# Substitutions in a minibinder against a Paenibacillus CheW-like protein

The target is a CheW-like domain-containing protein from Paenibacillus.

Target sequence: MMIRSSDQYIECMADNQRIALPIHAVQEIIRFELFNPTPQLDPQVLGTISWYGRTLPVVRLQPNSNDNDSADFAKSCMTARILILRQHNQAILGLYVDRVCRIATHPQHLWTATSTYPWITRYLEQDYTHISLLDIESLNYAFGLTTTR

Starting binder sequence: MISEKQRLARVLYAVALESPEFLKEFIEETGMTGEFEGRRIRFFKRNGEEPTEAEIDEAVEASLAFLLRNQ

In silico complex, binder last:
Amino acid sequence: MMIRSSDQYIECMADNQRIALPIHAVQEIIRFELFNPTPQLDPQVLGTISWYGRTLPVVRLQPNSNDNDSADFAKSCMTARILILRQHNQAILGLYVDRVCRIATHPQHLWTATSTYPWITRYLEQDYTHISLLDIESLNYAFGLTTTR
Amino acid sequence: MISEKQRLARVLYAVALESPEFLKEFIEETGMTGEFEGRRIRFFKRNGEEPTEAEIDEAVEASLAFLLRNQ
Repeated sequence: MMIRSSDQYIECMADNQRIALPIHAVQEIIRFELFNPTPQLDPQVLGTISWYGRTLPVVRLQPNSNDNDSADFAKSCMTARILILRQHNQAILGLYVDRVCRIATHPQHLWTATSTYPWITRYLEQDYTHISLLDIESLNYAFGLTTTR
Repeated sequence: MISEKQRLARVLYAVALESPEFLKEFIEETGMTGEFEGRRIRFFKRNGEEPTEAEIDEAVEASLAFLLRNQ
């Protein structure tokens, strides 16, 4: 049996939002742990981490949602993960999520185009759940350490 | 640097930790468990040894087959 990455996604919870990423876009899923703090000029950037000798920005999709996040942030460390995302076989950034949910198969025709955010280009609704598909290229453009256009 | 199969095994196991049914099946089919050592997952067989690359490949194939049957 050959492994196929056609319509398979990892679903996560991020700031009360269910998101999906293609399984091939994830290099590694690691536990959240302390990292070097940075000045928080961009509230979506939590800081950086060292991953195999490379410095990657760590980002959160909705850092100024309605939650007062400092106590909740520390409290969720047990389930929180950083997804090391990749593009063209290179790690590009870490995405903070509150928890990882499942792997699911969603055929391409189920997705509907949207433009809610630059890094969310499609969504689907399943069992009363809105699932937002991340666009990895757009996310890298917005937050990558080297923003080559 | 880890192989593509090791990468996928770690990703699958990390997600499996959130699903008791999938985790049980993963362990039963592969004979492996994972442990976080710091940030990363390392795999161990029932005898305590780390699996070979061939065993990782078999584990990945078995895990994906199970996932596809249950989607």

Every judgment of binding here comes from a prediction, with structures and outcomes alike computed rather than measured.

## The strand region and the C-terminal end

G38Q/Q71L ranks worse than the starting design, which remains the template, the best design so far on which each variant is built. In the template, binder G38 sits in the loop between the strands and grazes target R31, while the terminal Q71 hydrogen-bonds to the backbone of target I103 and rests against T105. Leucine has no side-chain hydrogen-bonding group, and glutamine may not suit a loop shaped around glycine, but the variant has no reliable pose to support either explanation.

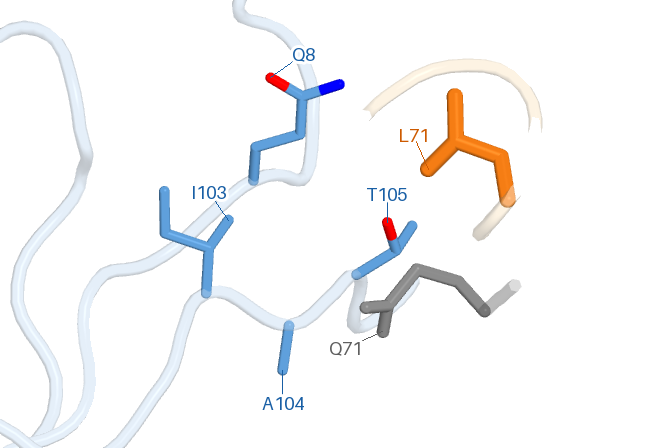
Q71L is laid onto the template's pose near target Q8, I103, A104 and T105, with the old side chain gray, the new one orange and target residues blue. Dashes in these pictures mark polar contacts in a single prediction; the text counts only contacts that most of the models share.

G38Y/L67Y ranks far worse. Binder L67, on helix 3, ordinarily lies against target I103. Tyrosine brings a hydroxyl to this hydrophobic contact, and at position 38 it puts a large ring where there was no side chain. Either could be responsible, since the variant cannot be placed with confidence.

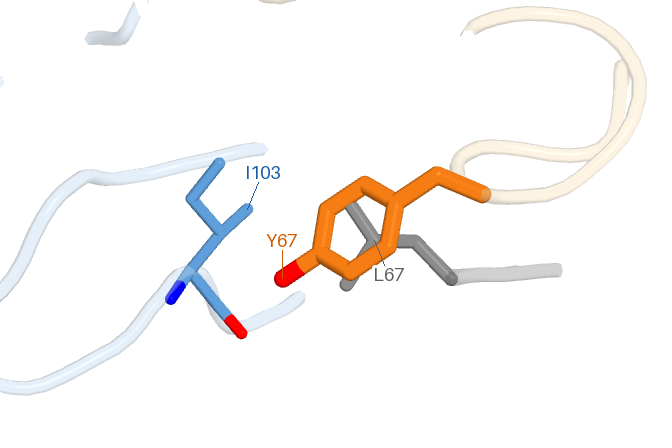
L67Y is laid onto the template's pose beside target I103.

F36W/R39M is expected to hurt. In the template, binder F36 on strand 1 lies against target R31 and R81. Binder R39, in the loop, touches target I30, pairs backbone to backbone with R31 and hydrogen-bonds to the backbone of S50. Neither replacement holds a steady contact, the pose shifts, and binder R40 loses its packing against target E28 and Y52. This suggests that the segment docks as a unit, which hydrophobic side chains alone do not secure.

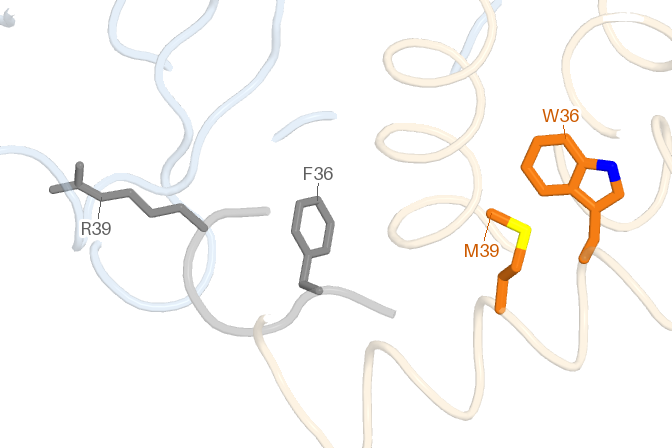
F36W and R39M are shown with the old binder laid onto the new pose and no target residue close enough to draw.

## Helix 1 and strand 2

With R7F/V11E, the design ranks far worse. Binder R7, on helix 1, hydrogen-bonds to the backbone of target V26 and lies along Q27 and R86. Phenylalanine removes the like-charge pairing with R86, but also the side chain's hydrogen-bond donors. Binder V11 lightly touches a largely hydrophobic patch including target I10, I23 and I29, with acidic E28 alongside, probably a poor setting for glutamate. No dependable pose emerges to distinguish these costs.

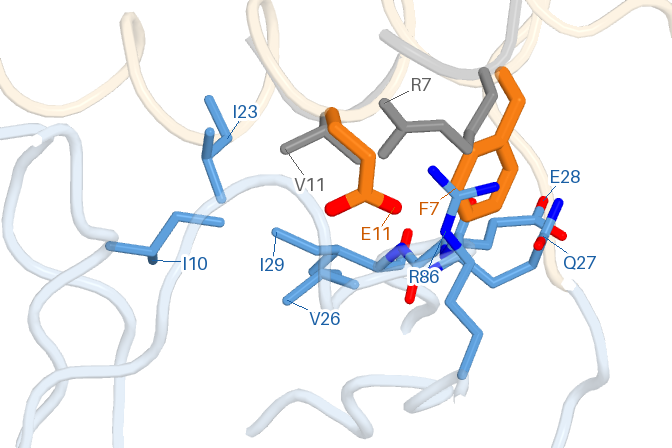
R7F and V11E are laid onto the template's pose among target I10, I23, V26, Q27, E28, I29 and R86.

L12Y/V60L leaves the ranking about the same, so the template stands. On helix 1, binder L12 only brushes target I23 and I103, whereas tyrosine settles against both and hydrogen-bonds to Q8. Binder V11 also gains contact with target I23, while position 60 on helix 3 has no steady contact before or after. The contacts do not explain why this fuller interface brings no advantage.

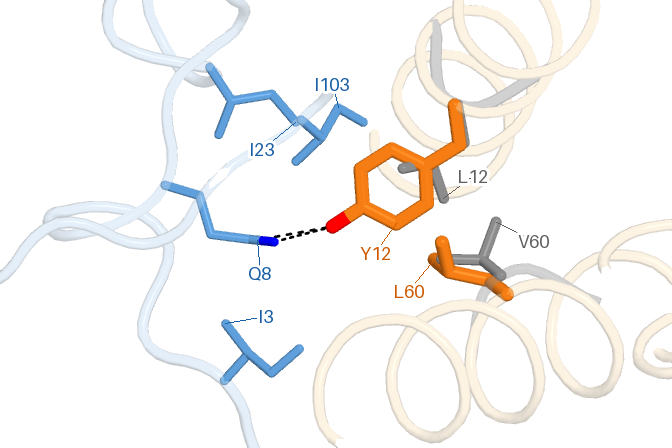
L12Y and V60L are shown with target I3, Q8, I23 and I103.

E4W/R40Y is expected neither to help nor to hurt, and is not kept. On helix 1, W4 trades a salt bridge with target R86 for contact with target M1. On strand 2, Y40 gives up the hydrogen bond to target Y52, but its ring touches I30 and W51 as well as E28 and Y52. Binder M1 and V11 gain packing, while R7 loses its hold on target V26 and R86. Added packing may roughly offset the lost polar interactions.

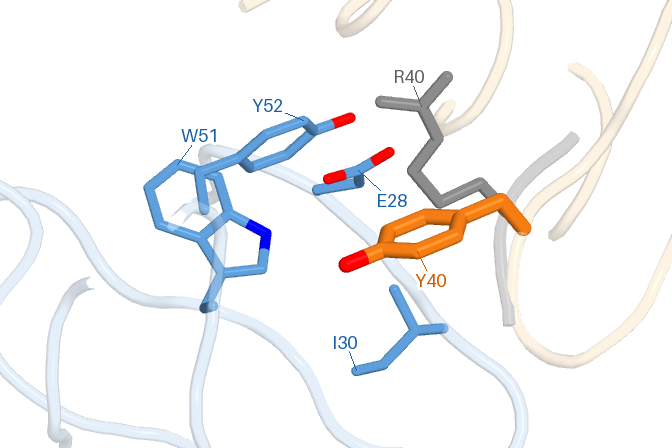
R40Y is shown with target E28, I30, W51 and Y52.

## Strand 1, its loop and the helices

F36Y/L67F ranks better and becomes the template. Binder Y36 stays against target R31 but leaves R81, and F67 keeps the contact with target I103. Elsewhere, binder L68 now meets target I103 and A104 and binder V11 meets target I23, although R40 no longer lies against target E28. Broader hydrophobic contact may account for the gain, but neither substitution can be credited alone.

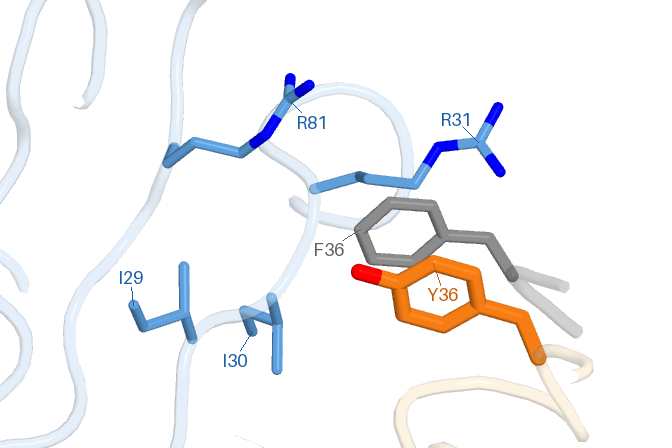
F36Y is shown with target I29, I30, R31 and R81.

Y36H/G38V is expected to hurt greatly. The smaller, more polar histidine loses the contact with target R31, and valine makes no steady contact where glycine skimmed target L34. Binder V11 also parts from target I23. A β-branched residue restricts the backbone far more than glycine does, so loop strain may compound the lost packing.

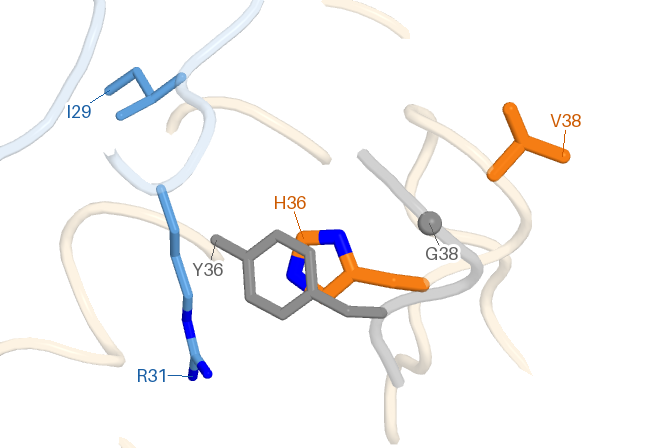
Y36H and G38V are shown with target I29 and R31.

R7W/G38I ranks far worse than the template. There, binder R7 hydrogen-bonds to the backbones of target I23 and V26, an arrangement that a rigid indole is unlikely to reproduce. Isoleucine again puts a branched side chain in place of the loop glycine. Both readings are tentative because the variant's pose is uncertain.

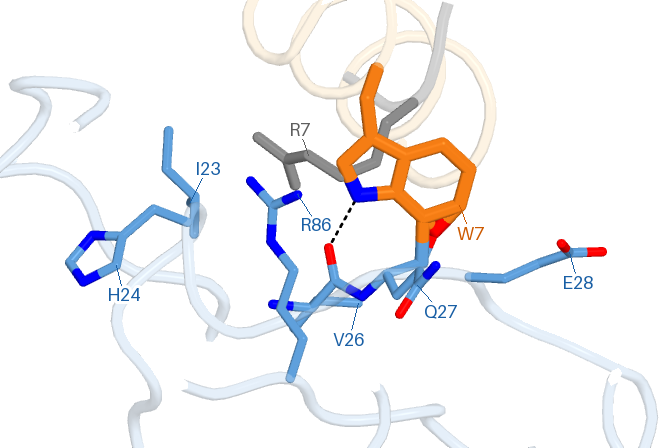
R7W is shown with target I23, H24, V26, Q27, E28 and R86.

D57E/F67L is expected to help, and both substitutions enter the template. Position 57 on helix 3 has no steady target contact with either acid. The restored L67 only grazes target I103, and the packing gained earlier by binder V11 and L68 disappears. Binder Y36, however, gains a hydrogen bond to the backbone of target I29. A change in how the binder sits may be responsible, as the contacts at the substituted positions do not explain the gain.

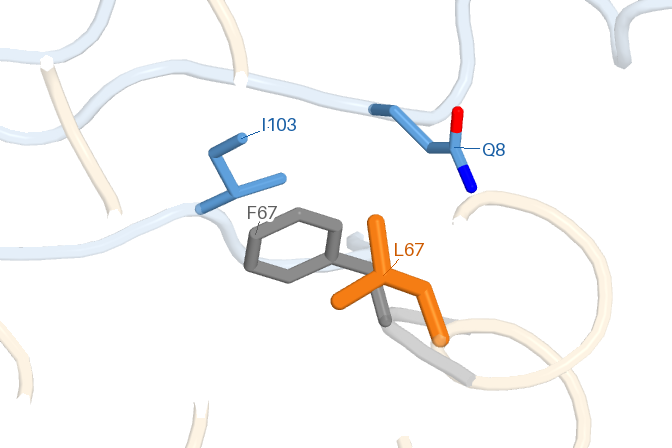
F67L is shown near target Q8 and I103, with the old binder laid onto the new pose.

K5I/R39K ranks worse. Position 5 on helix 1 makes no lasting target contact in either form. In the loop, binder R39 touches target I30 and I49 and hydrogen-bonds to the backbone of S50, whereas lysine touches I30 and L34 and lacks that bond. The missing bond could matter even though the charge is preserved, but an indirect effect of K5I is also possible.

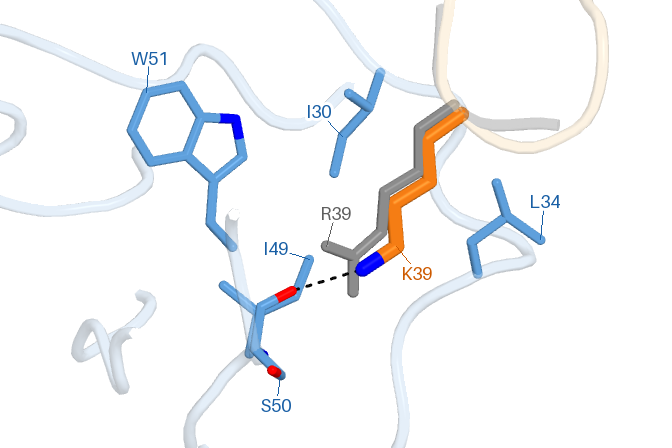
R39K is shown with target I30, L34, I49, S50 and W51.

For R7W/F22Y, the ranking is far worse. Tryptophan only brushes target Q27 and R86 and loses arginine's hydrogen bonds to the backbones of I23 and V26. On helix 2, binder F22 lies against target I103, a contact that tyrosine does not maintain. Every variant replacing R7 does badly, which suggests that its hydrogen bonds are valuable, although each also carries another substitution.

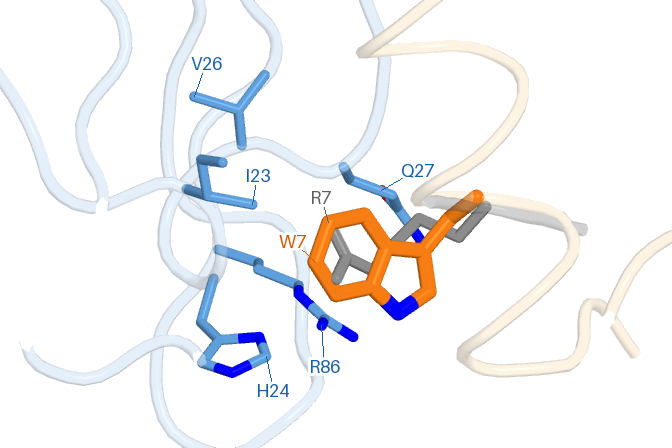
R7W is shown with target I23, H24, V26, Q27 and R86.

## The surface around target I103

L67F/L68A ranks about level with the template and is set aside. On helix 3, phenylalanine makes fuller contact with target I103, while alanine gives up a glancing contact with target Q8. Binder V15 and E18 lose their packing against target I10 and V100, respectively. The local gain from the larger ring may be cancelled by these losses.

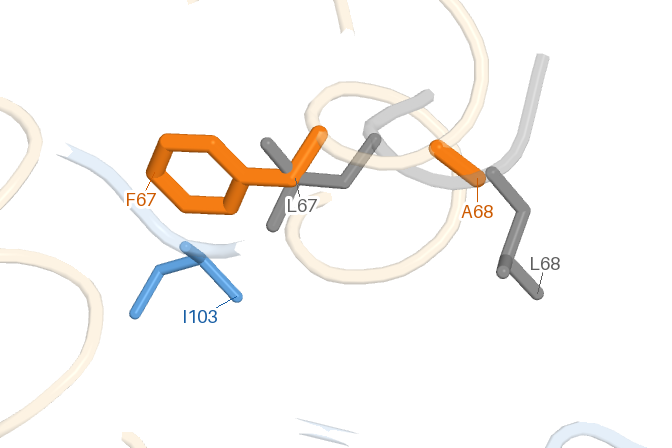
L67F and L68A are shown near target I103, with the old binder laid onto the new pose.

L12F/F43L ranks better and is carried forward as the template. Where binder L12 reaches only target I103, phenylalanine spans I3, I23 and I103, a hydrophobic cluster well suited to a nonpolar ring. Position 43 on strand 2 has no steady target contact either way. Binder R39 regains its backbone pairing with target R31 and touches E33, and binder L64 meets target Q8, though V15 leaves target I10. F12 offers the more direct explanation, but L43 may contribute by adjusting the strands.

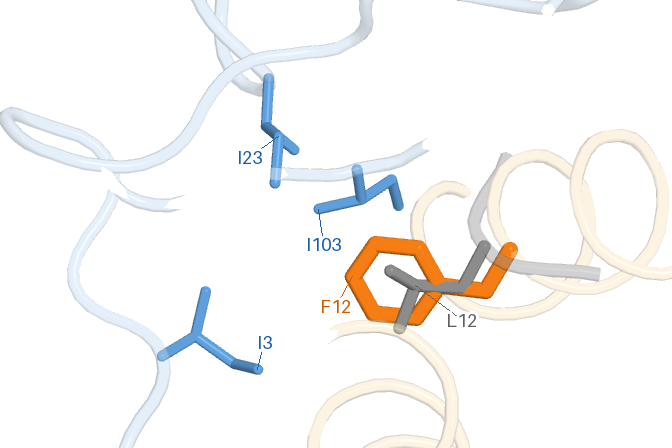
L12F is shown with target I3, I23 and I103.

V15L/S19Y is expected to hurt. On helix 1, leucine touches target V100, R102 and I103, just as valine does. In the following loop, Y19 turns a faint contact with target C101 into packing and a hydrogen bond to its backbone. Binder V11 gains contact with target I29, but F12 loses target I3 and I23. The added bulk may ease helix 1 away from that cluster, at a cost greater than the new contacts repay.

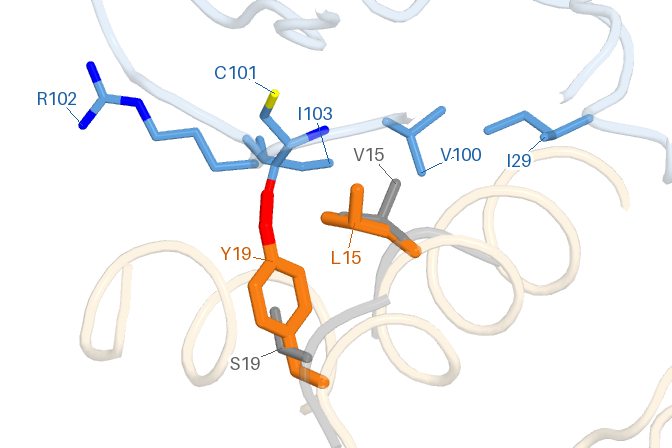
V15L and S19Y are shown with target I29, V100, C101, R102 and I103.

S19N/R39K makes little difference to the ranking, and the template is unchanged. Binder N19 hydrogen-bonds to the backbone of target C101, while binder F12 and V60 lose contact with target I3. Here lysine reproduces arginine's interactions with target I30, R31, E33 and S50. Comparison with K5I/R39K suggests that lysine can serve at position 39 when the bond to S50 survives.

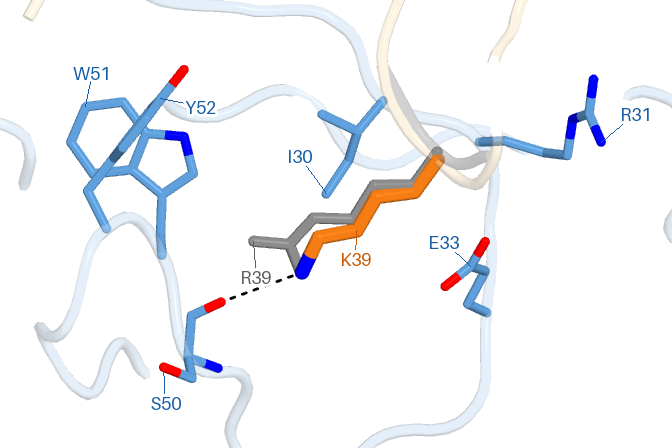
R39K is shown with target I30, R31, E33, S50, W51 and Y52.

## The interface as a whole

The best design is the template established by L12F/F43L. It carries L12F/F36Y/F43L/D57E relative to the starting design and ranks far better than it.

Final binder sequence: MISEKQRLARVFYAVALESPEFLKEFIEETGMTGEYEGRRIRLFKRNGEEPTEAEIEEAVEASLAFLLRNQ

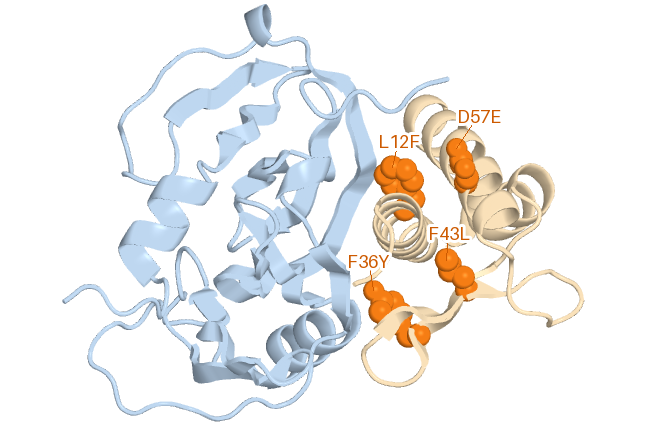
The final complex is shown with the target pale blue, the binder pale orange and the side chains that differ from the start as orange spheres.

The predictions favor a binder that covers the target's hydrophobic surface around I3, I23 and I103 with closely fitting nonpolar side chains. On the binder, this means phenylalanine at 12 and a compact valine at 15, supported by L8 and the helix 3 leucines at 64, 67 and 68. Position 67 appears to accept leucine or phenylalanine.

They also favor hydrogen bonds to the target's backbone: from binder R7 to I23 and V26, from an aromatic Y36 to I29, and from a long basic residue at 39 to S50, with its main chain paired to target R31. Modelled salt bridges link binder E4, E18 and R40 to target R86, R81 and E28, respectively.

The clearest changes to avoid are aromatic residues at binder position 7 and larger residues in place of G38, with more limited evidence against a charge at 11 and histidine or tryptophan at 36. All of these are inferences from paired substitutions. Extra contacts alone are not enough to improve predicted binding, particularly when they displace existing ones.